A surface that mixes positive charge with oily side chains poses an awkward chemical problem. Arginine and lysine attract carboxylates, aromatic rings and methionines invite nonpolar packing, and a binder must place each kind of partner within a few turns of helix. The target here, a replication-associated ORF2/G2P domain-containing protein from Eubacteriales, presents such a surface to an 82-residue minibinder. All structures and changes in binding described below come from a computational model, and none has been measured.

Target sequence: MLYQKQECNGPLYQMCLYSMGTMPGMSPRQRAGRRRTTDAAKQEINRRQRKWRLMQLICANFRSGHDLFVCLTYAPDANRARALEKFHAKMKAAYKKLGLTYKYIAVTEEHDMDGEPVRLHHHLIISGAADMRLAETVRACWPYGHADVRTLREGADFFEDTALYLLKEDKHKARGARRYSTSRNLTPPADPVRLRLPEEAEPETPPGVKIVENVRNANEFGRYEIMVGRIYDHKAFDAWWQIQRRRAAPDPWERLRRRRQRKV

Starting binder sequence: RQFRIIRRFVQEMLEAFKNGQYGELIYLVIEAIEYLEDNPDDDDDDREDFKELFAQLFFFIQQGDDDRVLDFLIRFLDFFDD

Co-folded model of the target and the binder:
Amino acid sequence: MLYQKQECNGPLYQMCLYSMGTMPGMSPRQRAGRRRTTDAAKQEINRRQRKWRLMQLICANFRSGHDLFVCLTYAPDANRARALEKFHAKMKAAYKKLGLTYKYIAVTEEHDMDGEPVRLHHHLIISGAADMRLAETVRACWPYGHADVRTLREGADFFEDTALYLLKEDKHKARGARRYSTSRNLTPPADPVRLRLPEEAEPETPPGVKIVENVRNANEFGRYEIMVGRIYDHKAFDAWWQIQRRRAAPDPWERLRRRRQRKV
Amino acid sequence: RQFRIIRRFVQEMLEAFKNGQYGELIYLVIEAIEYLEDNPDDDDDDREDFKELFAQLFFFIQQGDDDRVLDFLIRFLDFFDD
């Protein structure tokens, strides 16, 4: 049995295929002893996964060339107590008067990309509008120092540079600590489409998608494939995606839970 | 029943994970799938769902995603306690 998981968030298409085989007569413990990963290699893998989770969230909620990238800094004598919290409250009120919805992702930073200490500041992705007058609104809501307002740019695919920039404090955070804060009104990443496929299946690239990354692996334990693509033709893709969504099975956890409840 | 055996596998997987015994963890996942393949049950739907869940877990292990592995094992045990 081959299992497929597909996700779509804005321009980002993600797919993985995986199966697991059995291998009689070979000890998994012997093979696993050769698969030890150094602490540095594990840390790098975990940072990659956190990057992708943040990229997925940005893609689901924000648009290049439309939304804002903001840096908030403090004057030397500014009262910093609850300054960011007060900023969010002022922004929410200002956006309401303008008929706009305030969405944000925010990081508080004390280090640069090289790990050297810098003065306390905040980086934000903020919902914008076609009208660029929102820079004045941001500055009016930040009396504690300087506010630098720029147009959010995707740059590298799926805001990768932005996500890496926002996660630069990651190496200074305890395991499991929050890396960033968000407004409560963000659209969560869409529910995945899950399919069970015959073992021999070779799913095709979706219509309107350009492959950015494709990884295939096969070993003594089974095989997997990972595909990352950019949706460049939303009309072609969306028609195909609706068919995929109609084919989708519920999450296996949901199926198990429903059956167990009926038996009790 | 099959649930008690699968629960025991998952308990052993969590212990192996906590001890950094990734070889034992992989072995246990393979053994759990082999058990499901070799022991068909009157409720084939539960068997097929458990096989899919263990394939997901194995995929997370192959990616080195320790946070998802831990969360998955805890979620699995919580399912049996409900």
């Amino acid at each position: 049995m081959l299992y497929q998981k597909q996700e779509c968030n804005g321009p980002l298409y993600q797919m993985c295929l995986y199966s697991m085989g059995t291998m009689p007569g070979m000890s998994p413990r012997q093979r696993a002893g050769r698969r030890r990963t150094t602490d540095a290699a594990k840390q790098e893998i975990n940072r990659r996964q956190r990057k992708w989770r943040l990229m997925q969230l940005i893609c689901a909620n924000f648009r290049s060339g439309h939304d804002l990238f903001v840096c908030l800094t403090y004057a030397p004598d500014a009262n910093r107590a609850r300054a960011l919290e007060k900023f969010h409250a002022k922004m929410k009120a200002a956006y309401k008067k303008l008929g706009l919805t305030y969405k944000y992702i925010a990081v508080t930073e004390e280090h640069d990309m090289d790990g050297e200490p810098v003065r306390l500041h905040h980086h934000l992705i903020i919902s914008g509008a076609a009208d660029m007058r929102l820079a004045e609104t941001v500055r009016a809501c930040w009396p504690y120092g300087h506010a630098d307002v720029r147009t959010l740019r995707e740059g590298a695919d799926f805001f990768e540079d932005t996500a890496l920039y926002l996660l630069k404090e990651d190496k200074h955070k305890a395991r499991g600590a929050r890396r960033y804060s968000t407004s409560r009104n963000l659209t969560p990443p869409a529910d995945p489409v899950r399919l069970r496929l015959p073992e021999e299946a070779e799913p095709e690239t979706p219509p309107g998608v350009k492959i950015v990354e494709n990884v295939r692996n096969a070993n003594e334990f089974g095989r997997y494939e990972i595909m990352v693509g950019r949706i460049y033709d939303h009309k072609a893709f969306d028609a195909w995606w609706q068919i995929q969504r109609r084919r989708a099975a519920p999450d296996p956890w949901e199926r198990l839970r429903r059956r167990r409840q009926r038996k009790v | 029943r099959q649930f008690r055996i699968i629960r025991r596998f998952v308990q052993e997987m969590l212990e192996a994970f906590k001890n950094g015994q990734y070889g034992e963890l992989i072995y246990l996942v393979i053994e759990a799938i082999e058990y499901l393949e070799d022991n068909p049950d009157d409720d084939d739907d539960d068997r097929e769902d458990f096989k899919e869940l263990f394939a997901q877990l194995f995929f997370f292990i192959q990616q080195g995603d320790d946070d998802r592995v831990l969360d998955f094992l805890i979620r699995f045990l919580d399912f049996f306690d409900d």

The binder starts with its second helix against target Met20 and Phe221. Its third helix runs from target Leu256 and Arg259 across to target Tyr18 and Tyr224, and its fourth covers target Trp253. Each candidate makes several substitutions in the parent sequence, the best design so far, so an outcome belongs to the whole set. Substitutions are always in the binder, and target residues are labelled as such.

For the variant with Glu24 to Gln, Asp49 to Ile and Asp67 to Trp, the predicted binding affinity declines. In the third helix, Asp49 forms salt bridges with target Arg196, Arg255 and Arg259, whereas isoleucine can only pack against this region. In the fourth, Trp67 gives up the aspartate's bridges to target Arg50 and Arg175 and rests on target Asn46. Position 24 makes no lasting contact either way. Removing acids from among arginines is the likely cost, and the parent sequence stays.

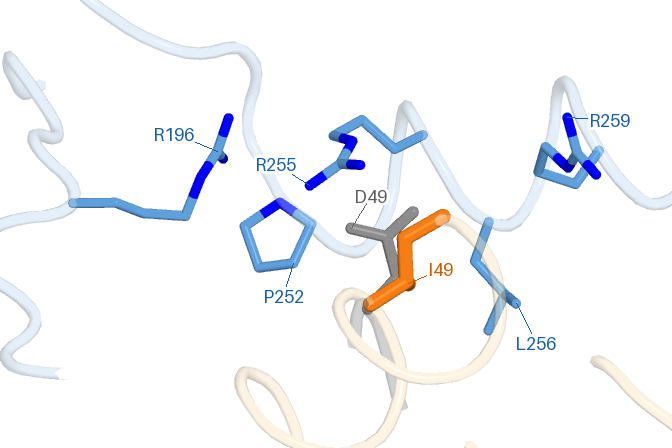
Asp49 to Ile beside target Arg196, Arg255 and Arg259, with the old side chain in gray, the new one in orange and target residues in blue. Dashes in these pictures mark polar contacts in a single prediction; the text follows the consensus of the predictions, so the two can differ.

The model suggests that Ile26 to Met, Glu48 to Asp and Glu52 to Met together leave affinity far lower than before. Met52 still lies against target Tyr3 and Pro252 and reaches target Arg194, but it cannot replace the glutamate's salt bridges to target Arg196 and Arg255. Met26 keeps the contact with target Phe221, and position 48 remains marginal. The lost charge at 52 is the clearest suspect, though it may not explain so large a drop.

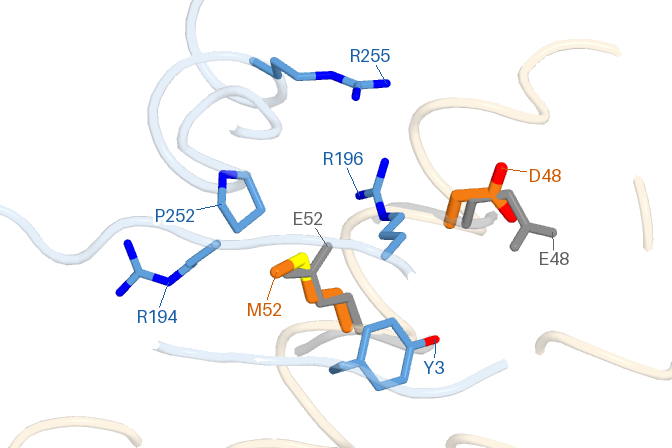
Glu52 to Met and Glu48 to Asp, with target Tyr3, Arg196, Pro252 and Arg255.

The variant combining Gly23 to Asp, Asp46 to Glu and Gln56 to Glu shows improved predicted binding. Gln56, in the third helix, packs against target Tyr18. Glutamate is nearly the same shape and keeps that contact, while its charge adds salt bridges to target Lys5 and Arg194, a plausible source of the gain. Glu46 retains target Leu256 and Lys263 but lets go of target Arg259, and Asp23 only grazes a target loop. All three substitutions enter the parent sequence.

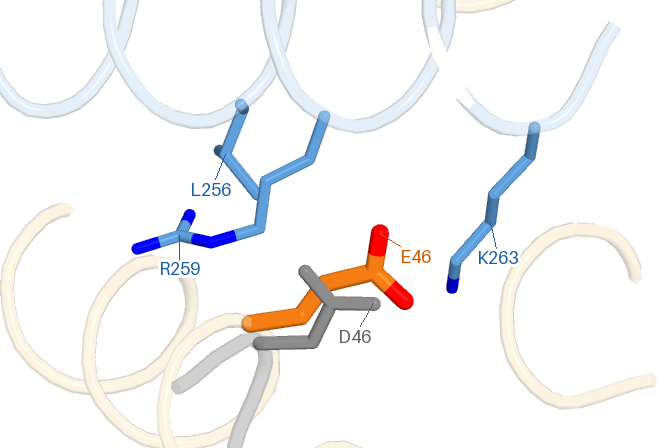
Asp46 to Glu, with target Leu256, Arg259 and Lys263.

Ile30 to His, Asp45 to Glu and Asp82 to Gln are expected to leave the complex about as stable as before. In the second helix, His30 preserves packing on target Met20 and Phe221 but loses target Pro28. The longer Glu45 forms a salt bridge to target Arg259, while the terminal Gln82 gives up a faint contact with target Arg260. A new salt bridge evidently does not guarantee a net gain, and the parent sequence is kept.

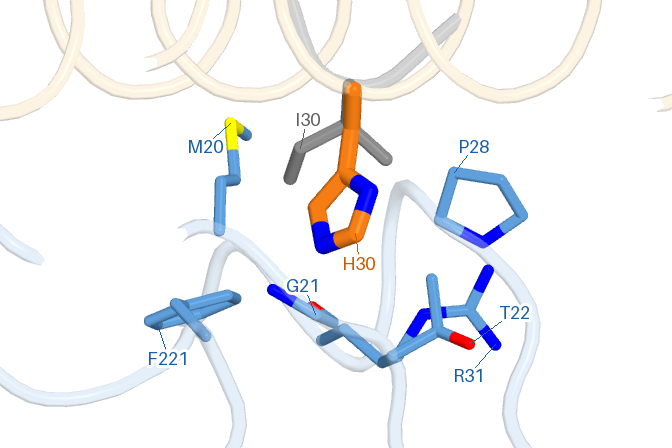
Ile30 to His, with target Met20, Pro28 and Phe221.

With Asp43 to Glu, Glu46 to Lys and Glu52 to Ala, the computed affinity falls. Loop residue 43 loses its salt bridge to target Lys263, and Lys46 turns an attraction to that same lysine into a meeting of like charges. Ala52 still touches target Tyr3 but no longer reaches target Pro252 or Arg196. Each substitution removes a favorable charge pairing, so any of them could contribute. The candidate is dropped.

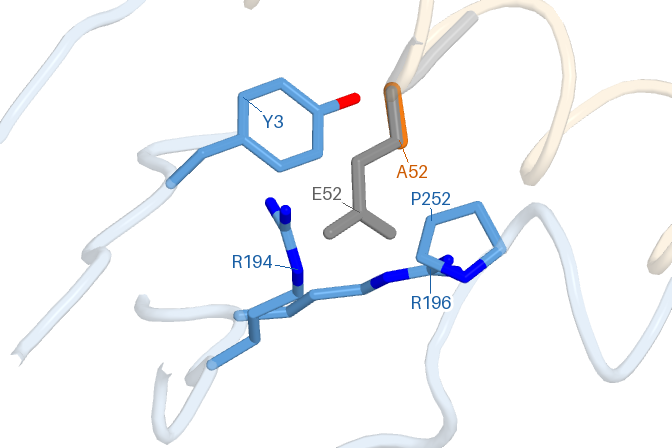
Glu52 to Ala, with target Tyr3, Arg196 and Pro252.

According to the model, Glu46 to Asn, Ala55 to Gly and Asp66 to Glu lower the affinity. Asn46 exchanges the bridge to target Lys263 for a hydrogen bond to target Arg259. Gly55 lacks the methyl group that sits against target Tyr3 and Tyr18, and glycine also tends to loosen a helix. In the fourth helix, Glu66 keeps the bridge to target Arg175 but loses the one to target Lys42, along with the hydrogen bonds to target Asn46. Side-chain length may therefore matter even when charge is conserved. The parent sequence stands.

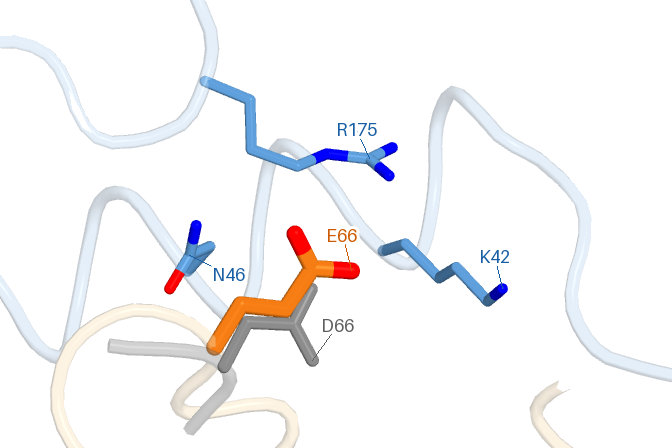
Asp66 to Glu, with target Lys42, Asn46 and Arg175.

The candidate carrying Ile26 to Met, Ile30 to His and Arg68 to Gln shows essentially unchanged predicted binding. Met26 moves from target Ala32 to target Arg35 and Phe221, and His30 again holds target Met20 and Phe221. Gln68 removes a positive charge near target Arg53, without any net benefit for the set, which is not adopted. Since Met26 is tolerated here, it is unlikely to be the sole cause of the earlier large drop.

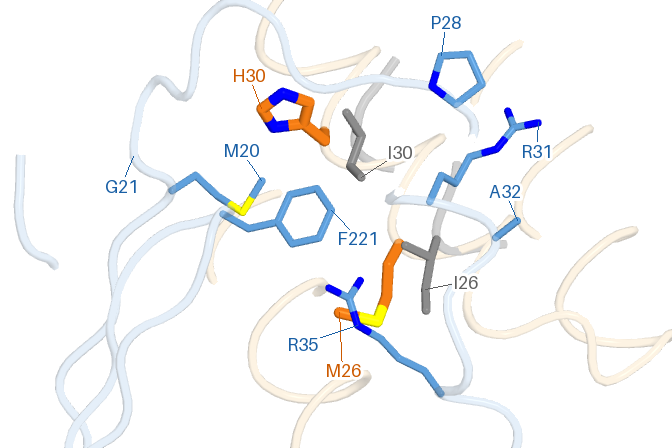
Ile30 to His and Ile26 to Met, with target Met20, Ala32, Arg35 and Phe221.

Phe3 to Glu, Ile6 to Leu and Phe72 to Ser are expected to strengthen the complex. In the first helix, Phe3 merely leans on target Arg260, whereas glutamate forms a salt bridge with it. Position 6 stays clear of the target. Ser72 gives up the phenylalanine's contact with target Trp253, which other binder residues still cover, and Ile26 regains target Phe221. The new charge pair is an attractive explanation, although it is not tested alone. This candidate becomes the parent sequence.

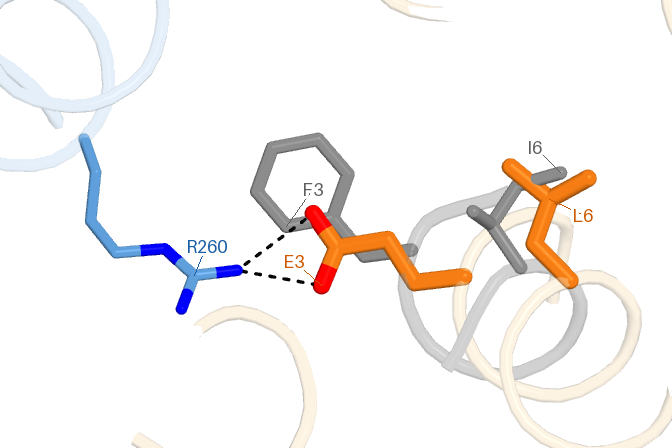
Phe3 to Glu and Ile6 to Leu, with target Arg260.

For the variant with Glu48 to Met, Phe50 to Met and Asp67 to Thr, the modelled affinity declines. Position 48 remains peripheral, and Met50 packs on target Leu256 as the phenylalanine does. The sharper change is at 67, where salt bridges to target Arg50 and Arg53 give way to a glancing contact. Both tryptophan and threonine here accompany a predicted loss, which suggests that the acid matters. The parent sequence is retained.

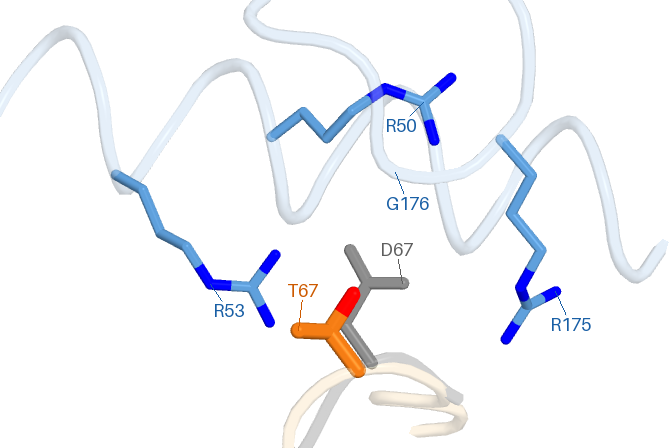
Asp67 to Thr, with target Arg50, Arg53 and Arg175.

The model suggests that Tyr27 to Leu, Ala55 to Ile and Phe79 to Lys leave affinity much lower than before. In the second helix, residue 27 shifts from target Met23 and Phe221 to target Pro28, Arg29 and Ala32. Ile55 adds contacts with target Ser19 and Met20, but its branched bulk may crowd a spot that suits alanine. Lys79 keeps target Leu256 while losing target Trp253 and Arg260, and it brings positive charge to an arginine-rich helix. The candidate is set aside.

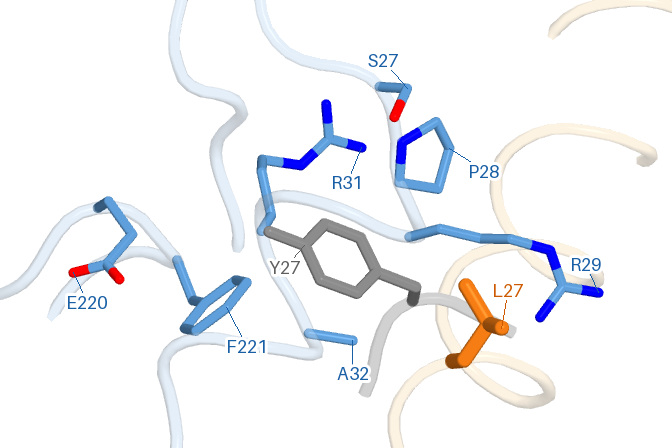
Tyr27 to Leu, with target Pro28, Arg29, Ala32 and Phe221.

The variant with Tyr27 to Leu, Glu52 to Gln and Phe59 to Tyr shows reduced predicted binding. Leu27 shifts as before. Gln52 preserves the glutamate's packing but offers only a hydrogen bond to target Arg196 in place of the bridges to target Arg196 and Arg255. Tyr59 stays against target Cys16, Tyr18 and Tyr224 but loses target Ile226. Every replacement tried for Glu52 belongs to a losing candidate, pointing to a need for charge as well as shape. The parent sequence stays.

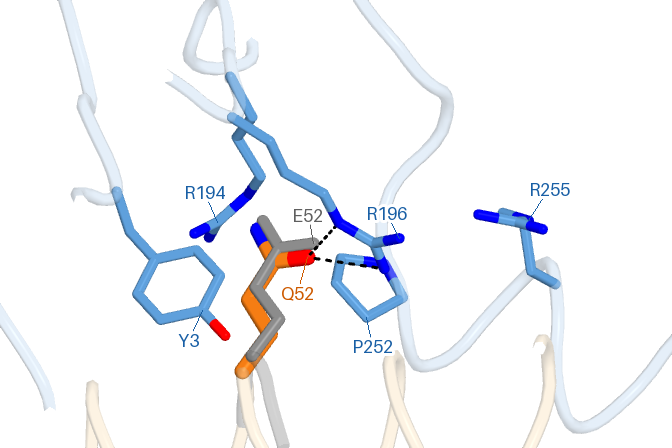
Glu52 to Gln, with target Tyr3, Arg196, Pro252 and Arg255.

Glu34 to Thr, Glu46 to Gln and Arg75 to His are expected to leave the strength of the complex about the same. Thr34 loses the packing and backbone hydrogen bond with target Met23, while His75 stays on target Trp253 and gains hydrogen bonds to it and to target Arg257. These changes may offset each other. Glu46 has no salt bridge in the current parent, and Gln46 keeps target Leu256 while adding target Arg259, so an acid seems optional here. Nothing is carried forward.

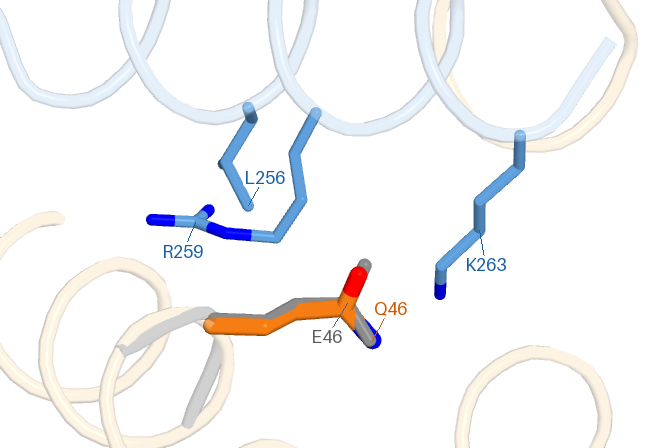
Glu46 to Gln, with target Leu256, Arg259 and Lys263.

With Tyr27 to Ile, Glu48 to Lys and Asp82 to Glu, the predicted affinity holds steady. Ile27 leaves target Met23 and Phe221 for target Arg29 and Ala32, so the tyrosine's contacts appear replaceable, and the losses with Leu27 may owe more to its accompanying substitutions. Position 48 only brushes target Arg196, which probably explains why a charge reversal is tolerated. Glu82 remains at the fringe, and the parent sequence is unchanged.

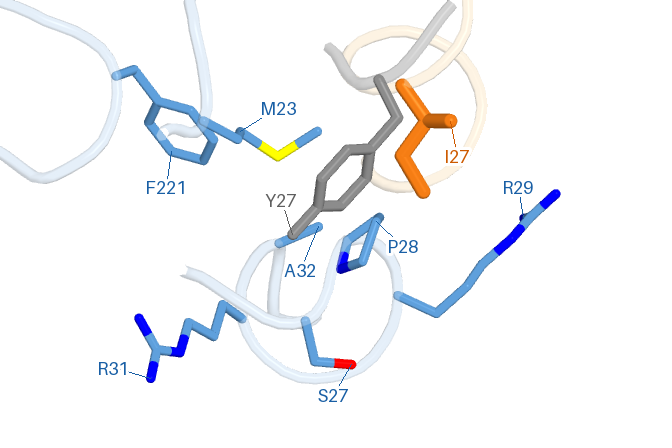
Tyr27 to Ile, with target Met23, Arg29, Ala32 and Phe221.

In the model, Glu3 to His, Tyr27 to Asn and Leu53 to Phe leave affinity lower than before. His3 loses the salt bridge to target Arg260, and Asn27 trades the tyrosine's partners for target Arg31. Leu53, in the third helix, fits against target Pro252 and Trp253, but phenylalanine scarcely meets the proline and loses the tryptophan. A larger hydrophobic side chain can thus pack less well. The candidate is not kept.

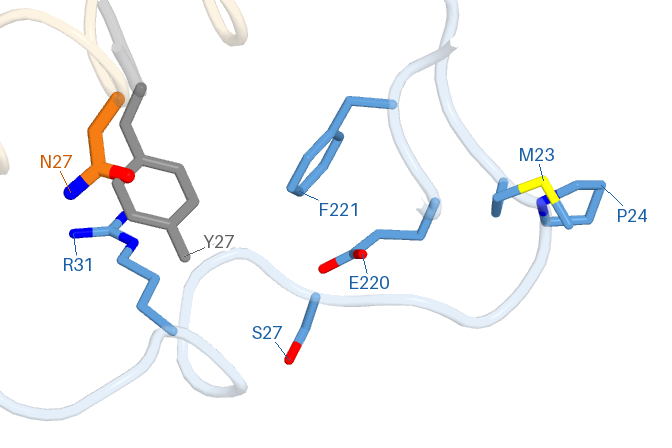
Tyr27 to Asn, with target Met23, Arg31 and Phe221.

The variant with Glu3 to Leu, Gln63 to Asn and Phe76 to Leu shows weaker computed binding. Asn63 and Leu76 retain their respective contacts with target Tyr224 and Trp253, although neighboring Phe79 loses its packing on that tryptophan and its backbone hydrogen bond to target Arg260. Leu3, like histidine, makes no lasting contact, which supports a role for the bridge between Glu3 and target Arg260. The parent sequence stands.

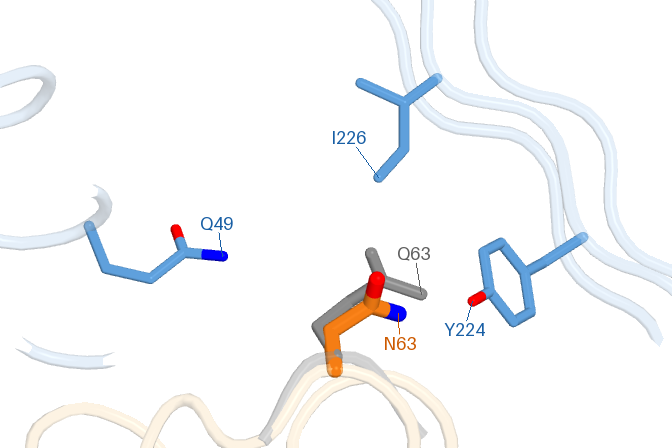
Gln63 to Asn, with target Gln49, Tyr224 and Ile226.

The best design overall carries Gly23 to Asp, Asp46 to Glu and Gln56 to Glu, followed by Phe3 to Glu, Ile6 to Leu and Phe72 to Ser. It is predicted to bind far better than the starting binder, and its interface is modelled with confidence.

Final binder sequence: RQERILRRFVQEMLEAFKNGQYDELIYLVIEAIEYLEDNPDDDDDEREDFKELFAELFFFIQQGDDDRVLDSLIRFLDFFDD

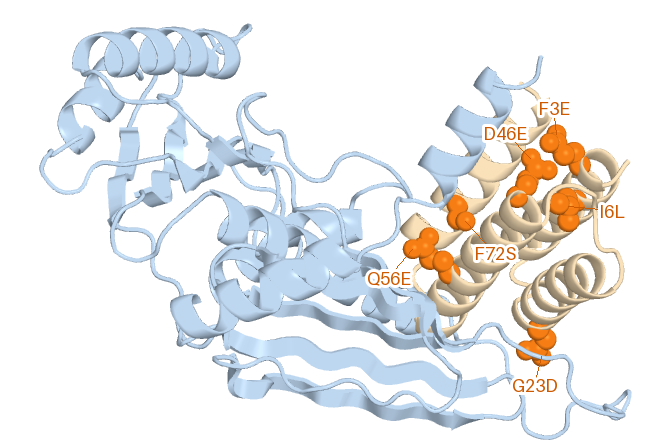
The whole final complex, with the target in pale blue, the binder in pale orange and side chains that differ from the start as orange spheres.

The predictions favor acids placed directly against the target's basic residues, though no substitution is tested in isolation. In the third helix, Asp49 and Glu52 share target Arg196 and Arg255, and Glu56 pairs with target Lys5 and Arg194. Glu3 meets target Arg260, Asp67 meets target Arg50 and Arg53, and the short Asp66 engages target Asn46 and Arg175.

Between these charges, the model favors well-fitted nonpolar side chains: a small alanine at 55 against target Tyr3 and Tyr18, leucine at 53 and phenylalanine at 79 against target Trp253, and phenylalanine at 59 beside target Tyr224 and Ile226. Positions 26, 27, 30, 48 and 82 appear more forgiving, and binder Phe72 seems dispensable. The changes to avoid, by these predictions, are neutralizing the acids at 3, 49, 52 and 67, putting lysine at 46 or 79, and altering side-chain size at 53, 55 or 66.